# Editing a nanobody against an alphaproteobacterial histidine phosphatase

The surface this nanobody covered was a mostly helical patch on a histidine phosphatase from Alphaproteobacteria. It mixed acidic side chains, arginines and glutamines with a few nonpolar residues. All structures and outcomes here were computed, and none has been checked by experiment.

Target sequence: MDRLILLRHGKAEADSDSGEDFDRRLAPRGIRESAEMAAQLADMGFRPDVALVSPAARTRGTWESAGPAFPGAETRLDDQLYHADSGTIRRAAQAAGQSCATVMVVGHNPGLQELTIQLLIEGSAPASLVARAQRHFPPAAAAVFLFDSNGRPHFDGLFFPER

Starting nanobody: QVQLVESGGALVQPGGSLRLSCAASGFISSINVMRWYRQAPGKEREWVAGIFLLGGFTSYEDSVEGRFTISRDDARNTVYLQMNSLKPEDTAVYYCAAVNWLGGPGDIFYWGQGTQVTVSS

Here is the predicted structure of the unmutated complex.
């Protein structure tokens, strides 16, 4: 795995018709911001070979909105990503990255935000950048890391949907 | 190697307030984040709030943001959850967790025993 893109699902509705968290869909804002974030990532050259997507309605909806920016990407729904901790997310990405260069994960906090912070610290990022990721990782936020030949992560971008 | 003891769970009326405490002891220098989780009957445990021990920044699950506040007392190695404007849907066993990011295949979690919060008219 040469590059990892971490994408938090877009803004979701507070409730679902079933009453289950799993079934909460994207709000209109979440649809728009997911598409805009994907376009920005694609313009920067951050395009996945494979997207590992949590099966929740909001993460699937995020990928539906983002996917048109990444027409060559393989989609993989992964049940383990639903509210996964950072370690589970990292293992899933590493496994997929054995067969492709760029992996995207579409998932949830706190696991995505914490994995972002762990990779920043592991890569010796400046304290101000670590604090920025700790302070804010909103819906539709994206973080990008490059991995060197020793498997060490290097920060490559942190993108928020707001101006 | 890390021990967590929660306290402060009680029966309260809707609209009421409650403060939970989580005292940490043992090898606490390895802990990166402290969190509160809750588990309602018949549901999976869900994350509620977290505080990063480096920098002290906080984060909240959407349904509790604005009503709950996580804080800590560094001198006493204690984390608090101030719960305001309590609703019947906040009824759950609340668990404190300490997370160490040193684990190779994943994070290492230390859990408290849980404390029952019941919001009932």
């Amino acid at each position: 795995m040469d590059r990892l893109i971490l994408l938090r699902h877009g803004k979701a509705e507070a409730d679902s018709d079933s009453g289950e968290d799993f079934d909460r869909r994207l709000a209109p804002r979440g649809i728009r911001e997911s598409a805009e974030m994907a376009a920005q990532l694609a313009d920067m050259g951050f395009r996945p070979d494979v997207a590992l997507v949590s099966p929740a309605a909001r993460t699937r909806g995020t990928w539906e909105s983002a996917g048109p920016a990444f027409p060559g990407a393989e989609t993989r729904l992964d049940d383990q990503l639903y509210h996964a901790d950072s370690g589970t997310i990292r293992r899933a990405a590493q496994a997929a990255g054995q067969s492709c260069a760029t992996v995207m994960v579409v998932g949830h906090n706190p696991g995505l935000q914490e994995l972002t912070i762990q990779l920043l610290i592991e890569g010796s990022a400046p304290a101000s950048l670590v604090a920025r990721a700790q302070r804010h990782f909103p819906p539709a936020a994206a973080a990008v890391f490059l991995f060197d030949s020793n498997g060490r992560p290097h920060f490559d971008g942190l993108f928020f949907p707001e101006r | 190697q890390v021990q967590l003891v929660e306290s402060g769970g009680a029966l309260v009326q809707p609209g009421g307030s409650l403060r939970l405490s989580c005292a940490a002891s043992g090898f606490i220098s390895s802990i990166n984040v402290m969190r509160w989780y809750r588990q309602a009957p018949g549901k999976e445990r869900e994350w509620v709030a977290g505080i990063f021990l480096l920098g002290g920044f906080t984060s909240y699950e959407d349904s509790v943001e604005g009503r709950f506040t996580i804080s800590r007392d560094d001198a006493r190695n204690t984390v608090y959850l101030q719960m305001n404007s309590l609703k019947p849907e906040d009824t759950a066993v609340y668990y404190c967790a300490a997370v160490n990011w040193l684990g190779g295949p994943g994070d290492i979690f230390y859990w408290g025993q849980g404390t029952q919060v019941t919001v009932s008219s």

Each candidate was built on the current lead and compared with it, beginning with the starting nanobody. CDR1, CDR2 and CDR3 are the binder's three recognition loops.

## 1. Serine 59 to glycine and glycine 106 to aspartate

Changing serine 59 to glycine in CDR2 and glycine 106 to aspartate in CDR3 reduced predicted affinity. Neither the starting nanobody nor this candidate could be placed reliably on the target, so contacts offered no explanation. One edit added backbone freedom, while the other restricted it and added a negative charge, and their effects could not be separated.

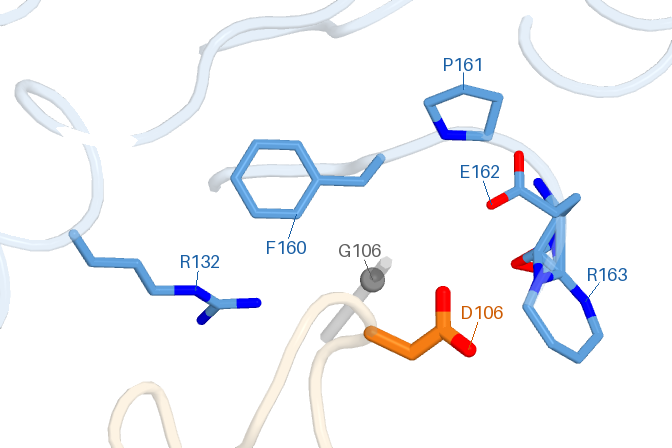
Glycine 106 to aspartate near target Arg132, Phe160, Glu162 and Arg163, with the old binder laid onto the new pose (old side chain gray, new orange, target residues blue). These views use one predicted model apiece and draw its polar contacts as dashes; the description keeps to bonds found in a majority of the models.

## 2. Arginine 35 to serine and glycine 106 to asparagine

The calculations indicated that arginine 35 to serine in CDR1, with glycine 106 to asparagine in CDR3, disfavored complex formation. The pair removed a long, positively charged side chain and a flexible glycine. With the binding geometry uncertain before and after, either could have been responsible.

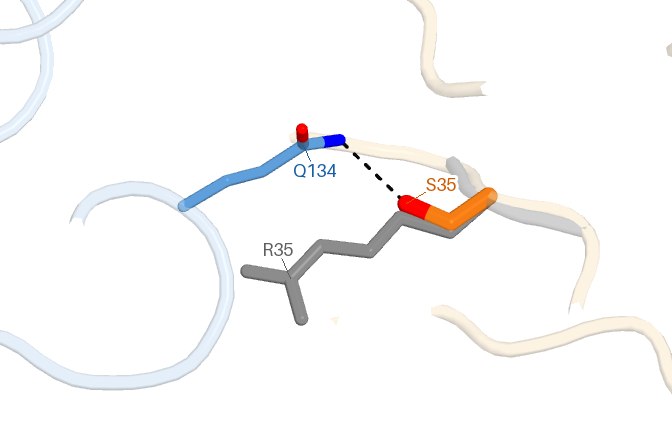
Arginine 35 to serine near target Gln134, with the old binder laid onto the new pose.

## 3. Phenylalanine 52 to proline

With phenylalanine 52 changed to proline, the binder was expected to grip the target more loosely than the current lead. No dependable contacts were available. Proline removes the aromatic ring and constrains the backbone, so the cost may have been in packing surface or in the shape of CDR2.

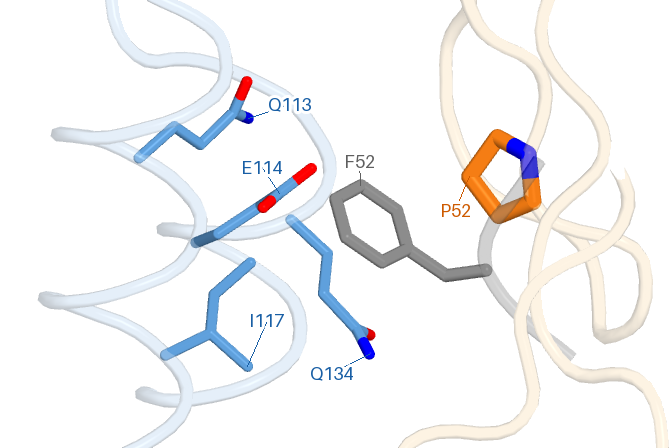
Phenylalanine 52 to proline beside target Gln113, Glu114, Ile117 and Gln134.

## 4. Serine 59 to valine

The serine 59 to valine substitution lowered predicted affinity. It replaced a small polar side chain in CDR2 with a branched, nonpolar one. The docking was too uncertain to tell whether the added bulk or the missing hydroxyl mattered.

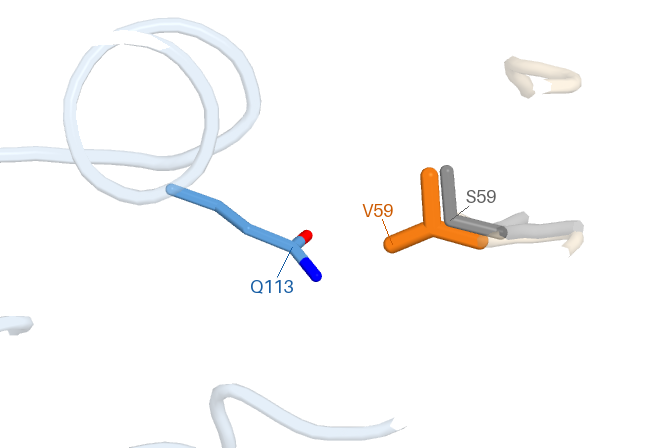
Serine 59 to valine beside target Gln113.

## 5. Arginine 35 to glycine

In the calculations, arginine 35 to glycine worked against complex formation. There was again no trustworthy pose, but this time the CDR1 edit stood alone. Together with candidate 2, it suggested that the arginine's charge or reach was useful.

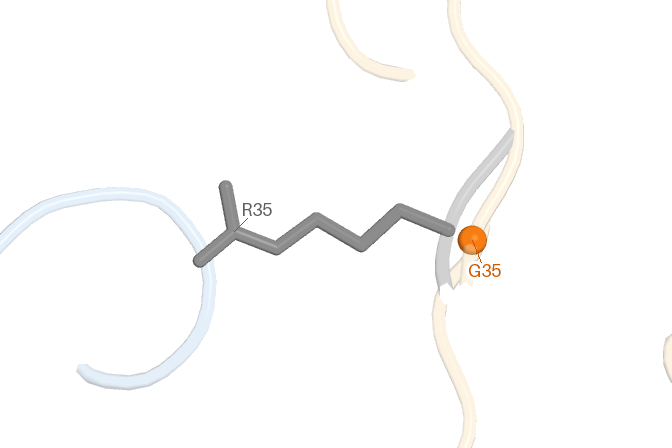
Arginine 35 to glycine, with the old binder laid onto the new pose and no target residue close enough to draw.

## 6. Aspartate 107 to threonine

Once aspartate 107 was changed to threonine, the modelled grip was looser than the current lead's. This CDR3 edit removed a negative charge while keeping a group able to hydrogen bond. Neither model was settled enough to show why that hurt.

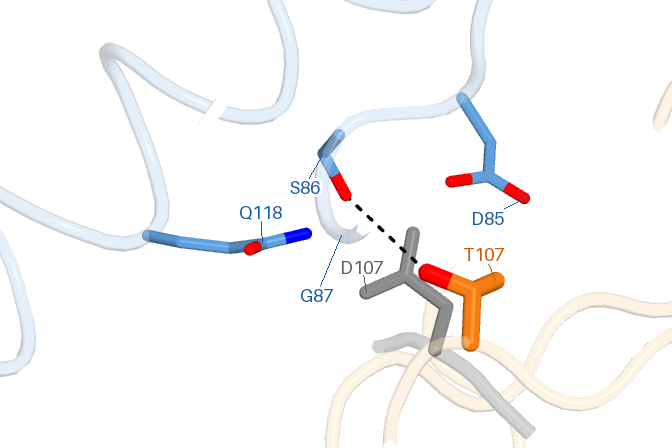
Aspartate 107 to threonine near target Asp85, Ser86, Gly87 and Gln118.

## 7. Isoleucine 108 to asparagine

The isoleucine 108 to asparagine edit reduced computed affinity. A nonpolar CDR3 side chain became a polar one of similar size. That might have disturbed the loop's own packing, although no reliable structure of the complex supported the idea.

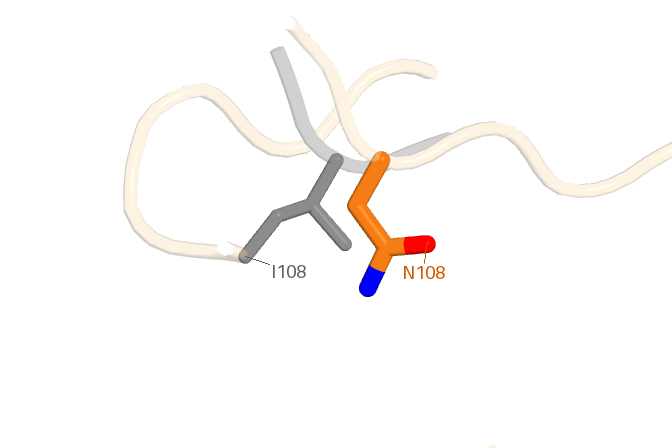
Isoleucine 108 to asparagine, with no target residue near enough to draw.

## 8. Phenylalanine 57 to glutamine

The calculations indicated that phenylalanine 57 to glutamine made complex formation less favorable. The binder's placement remained unresolved. From chemistry alone, a flexible amide may have been a poor substitute for a flat aromatic surface in CDR2.

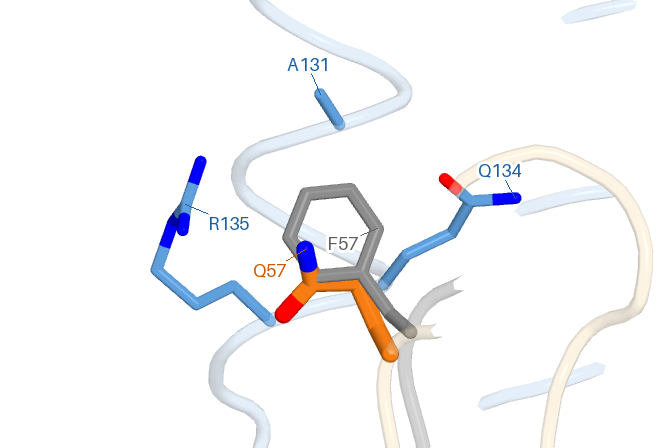
Phenylalanine 57 to glutamine beside target Ala131, Gln134 and Arg135.

## 9. Aspartate 107 to serine

After the edit of aspartate 107 to serine, the binder was predicted to hold the target less tightly than the current lead. Contacts could not be assigned with confidence. Serine lacks threonine's branching, so branching alone seemed unlikely to explain candidate 6.

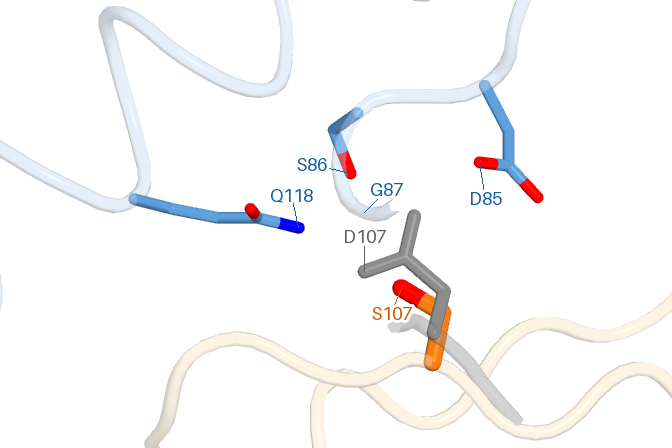
Aspartate 107 to serine near target Asp85, Ser86, Gly87 and Gln118.

## 10. Aspartate 107 to leucine

The aspartate 107 to leucine substitution weakened predicted affinity, with no credible pose to explain it. Both polar and hydrophobic replacements had now fallen short, so simply removing this charge did not help the starting nanobody, which remained the current lead.

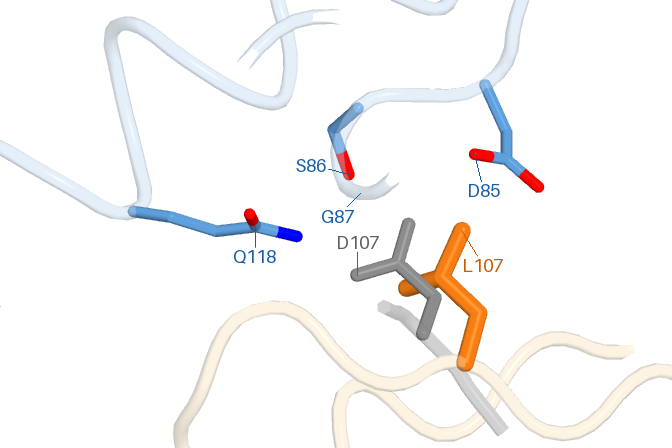
Aspartate 107 to leucine near target Asp85, Ser86, Gly87 and Gln118.

## 11. Proline 105 to threonine

The calculations indicated that proline 105 to threonine favored complex formation, and this candidate became the current lead. The binder now had a well-defined pose, in which its Thr105 only grazed target Arg91.

So light a contact hardly explained the gain. Replacing proline frees the backbone and restores its amide hydrogen, which may have let CDR3 take a shape better suited to the target.

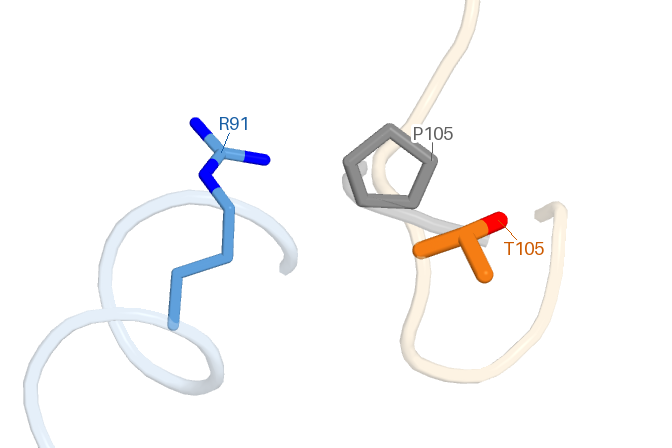
Proline 105 to threonine beside target Arg91.

## 12. Tryptophan 101 to arginine and aspartate 107 to serine

With tryptophan 101 changed to arginine and aspartate 107 to serine, the expected grip was far looser than the current lead's. In the lead's CDR3, Trp101 lay against target Glu114, Ile117 and Gln118 and hydrogen bonded to Glu114. Binder Asp107 hydrogen bonded to target Ser86, although it sat near the like charge of target Asp85.

The candidate had no reliable pose. Arginine might look like a good partner for a glutamate, but it lacks tryptophan's broad ring. Still, this pair alone could not show which edit did the damage.

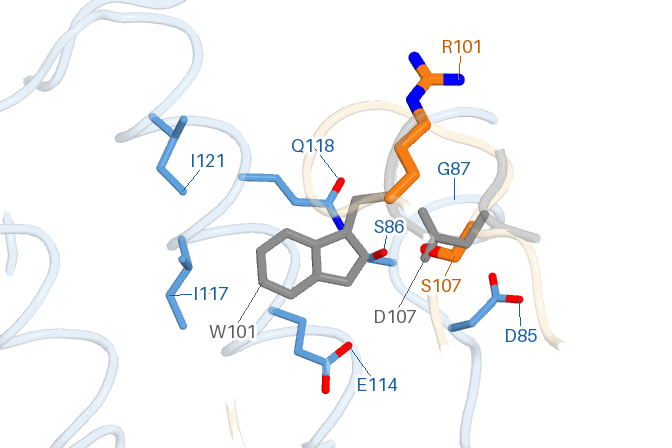
Tryptophan 101 to arginine and aspartate 107 to serine, laid onto the earlier design's pose near target Asp85, Ser86, Glu114, Ile117 and Gln118.

## 13. Glycine 103 to methionine and aspartate 107 to histidine

Changing glycine 103 to methionine and aspartate 107 to histidine sharply reduced predicted affinity. Binder Gly103 had brushed target Arg90, Gln118 and Glu122, while Asp107 had bonded to target Ser86. Afterward the binder could not be placed with confidence. Both CDR3 edits added bulk, so crowding was plausible at either site.

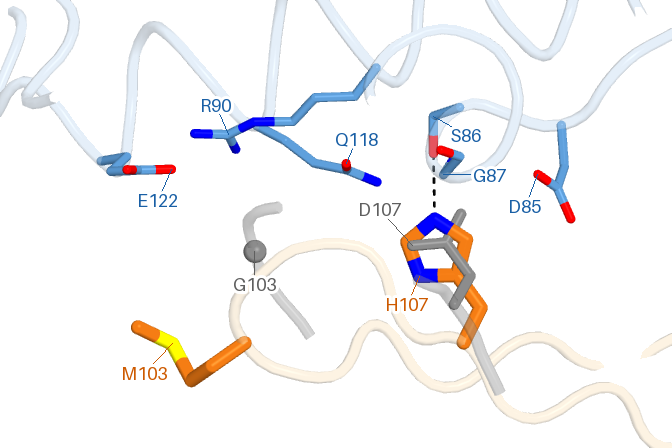
Glycine 103 to methionine and aspartate 107 to histidine near target Asp85, Ser86, Arg90, Gln118 and Glu122.

## 14. Tryptophan 101 to serine

In the calculations, tryptophan 101 to serine strongly disfavored complex formation. Removing the ring that had covered target Glu114, Ile117 and Gln118 left no dependable pose. This single edit pointed to Trp101 as an anchor, probably because a small hydroxyl side chain could not span that helical face.

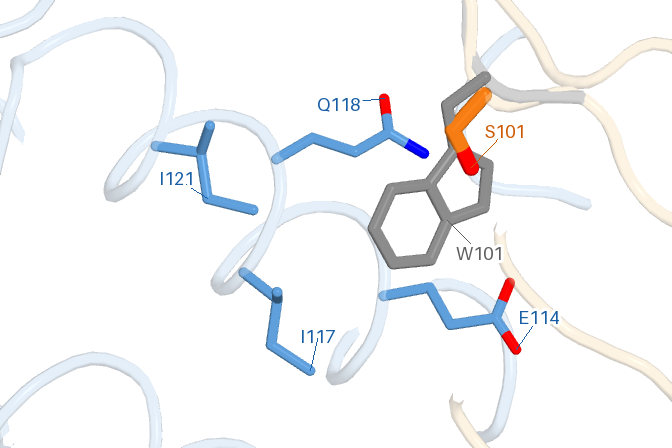
Tryptophan 101 to serine, laid onto the earlier design's pose beside target Glu114, Ile117, Gln118 and Ile121.

## 15. Phenylalanine 57 to tyrosine

Once phenylalanine 57 was changed to tyrosine, the binder was predicted to grip more tightly than the current lead. The edit was carried forward alongside Thr105.

Both rings rested against target Ala131, Gln134 and Arg135, so the contacts did not explain the difference. Given the loss with glutamine in candidate 8, a reasonable inference was that this CDR2 position preferred an aromatic ring, with a hydroxyl suiting its polar neighbors.

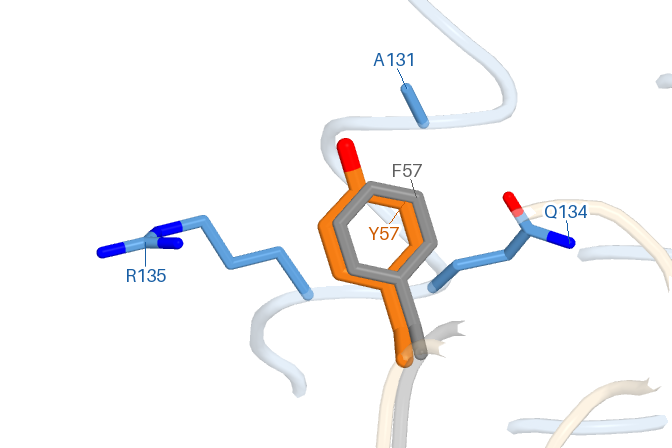
Phenylalanine 57 to tyrosine beside target Ala131, Gln134 and Arg135.

## 16. Tryptophan 101 to serine, with Tyr57 present

The tryptophan 101 to serine substitution greatly reduced predicted affinity in the new lead too. Trp101 had still been packing along target Glu114, Ile117 and Gln118 and hydrogen bonding to Glu114, and without it the pose became uncertain. Tyr57 evidently could not compensate.

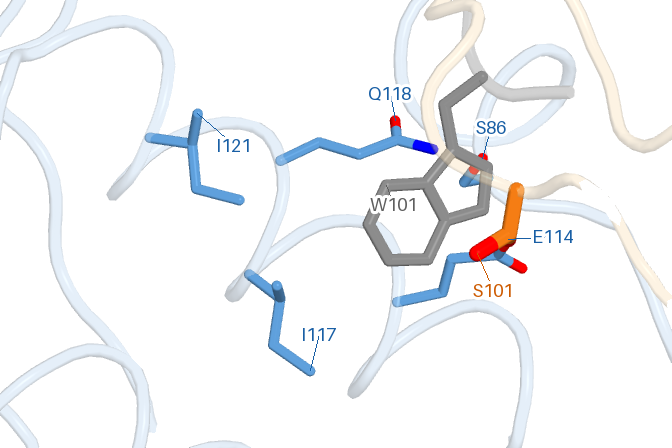
Tryptophan 101 to serine near target Ser86, Glu114, Ile117, Gln118 and Ile121.

## 17. Asparagine 100 to glutamine and aspartate 107 to valine

The calculations indicated that asparagine 100 to glutamine with aspartate 107 to valine strongly favored complex formation, and both CDR3 edits entered the current lead. Position 100 made no consistent target contact before or after. Binder Asp107 had hydrogen bonded to target Ser86 but lay close to the target's acidic Asp85 and Glu114, whereas Val107 only lightly met target Ser86, Gly87 and Gln118.

Elsewhere, the backbone of binder Gly104 gained a hydrogen bond to target Arg90, and binder Thr105 settled against Arg90 and Arg91. A salt bridge between binder Glu61 and target Arg24 was lost.

Relief of charge repulsion may have helped the loop seat. However, threonine, serine and leucine had also removed that charge and fared worse in the starting nanobody. Valine's shape, the edits already adopted or Gln100 could have made the difference, so the credit belonged to the pair.

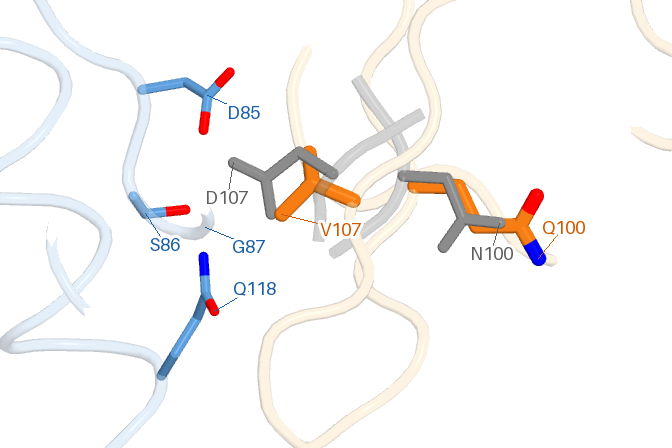
Asparagine 100 to glutamine and aspartate 107 to valine, with target Asp85, Ser86, Gly87 and Gln118.

## 18. Valine 99 to arginine and threonine 105 to tyrosine

With valine 99 changed to arginine and threonine 105 to tyrosine, the modelled grip was much looser than the current lead's. Binder Val99 had just reached target Glu114, while Thr105 had nestled against target Arg90 and Arg91 and made a backbone hydrogen bond with Arg91.

No convincing pose remained, and neither edit was kept. Either larger side chain could have displaced CDR3, outweighing any attraction between the new arginine and Glu114.

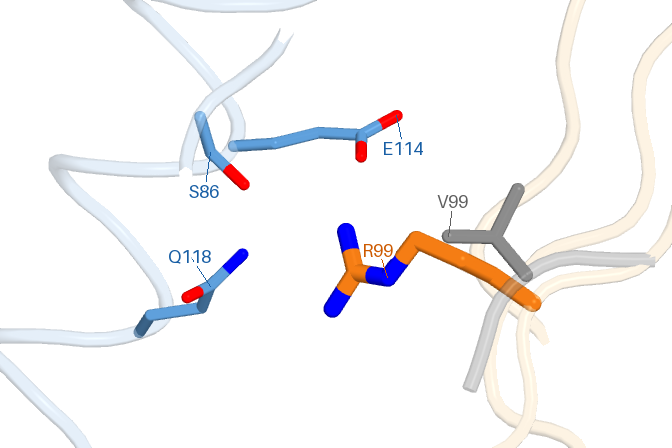
Valine 99 to arginine, laid onto the earlier design's pose near target Ser86, Glu114 and Gln118.

## The final design and what the target favored

Candidate 17 was the best overall, with a confidently modelled interface and far better predicted binding than the start. It carried phenylalanine 57 to tyrosine, asparagine 100 to glutamine, proline 105 to threonine and aspartate 107 to valine.

Final sequence: QVQLVESGGALVQPGGSLRLSCAASGFISSINVMRWYRQAPGKEREWVAGIFLLGGYTSYEDSVEGRFTISRDDARNTVYLQMNSLKPEDTAVYYCAAVQWLGGTGVIFYWGQGTQVTVSS

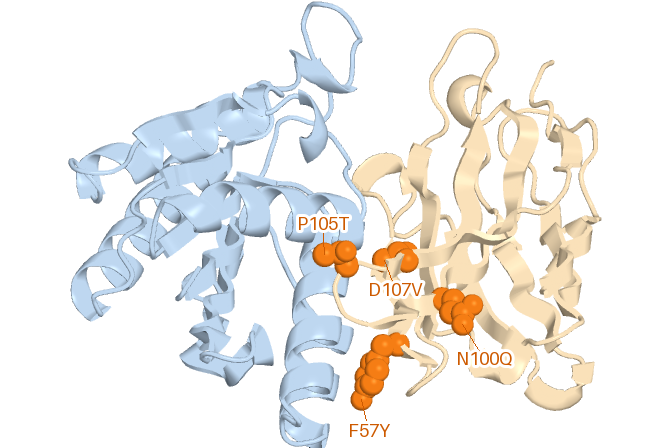
The whole final complex, with the target pale blue, the binder pale orange and side chains that differ from the start as orange spheres.

The predictions favored aromatic side chains across the target's helices. Binder Trp101 covered target Glu114, Ile117 and Gln118, and binder Phe52 lay against target Gln113, Glu114, Ile117 and Gln134. Binder Tyr57 rested on target Ala131, Gln134 and Arg135, and in the final model also hydrogen bonded to Arg135. The binder's framework Trp47 and CDR3 Phe109, neither of them edited, met target Pro110 and Asp85, respectively.

Around those rings, the models favored a positive charge at binder position 35, where arginine formed a salt bridge with target Glu114 and packed against Pro110. Backbone hydrogen bonds linked binder Leu54, Gly104 and Thr105 to target Gln134, Arg90 and Arg91, respectively. CDR3 did best with threonine at 105 and with valine at 107 accompanied by glutamine at 100.

The predictions argued against losing the rings at 52, 57 or 101, stripping away Arg35, or keeping proline at 105. Valine at 59 and asparagine at 108 were also disfavored. Bulky residues at 99, 103 and 105 looked risky, although each was tried only in a pair, and removing the charge at 107 was not enough by itself in the starting nanobody.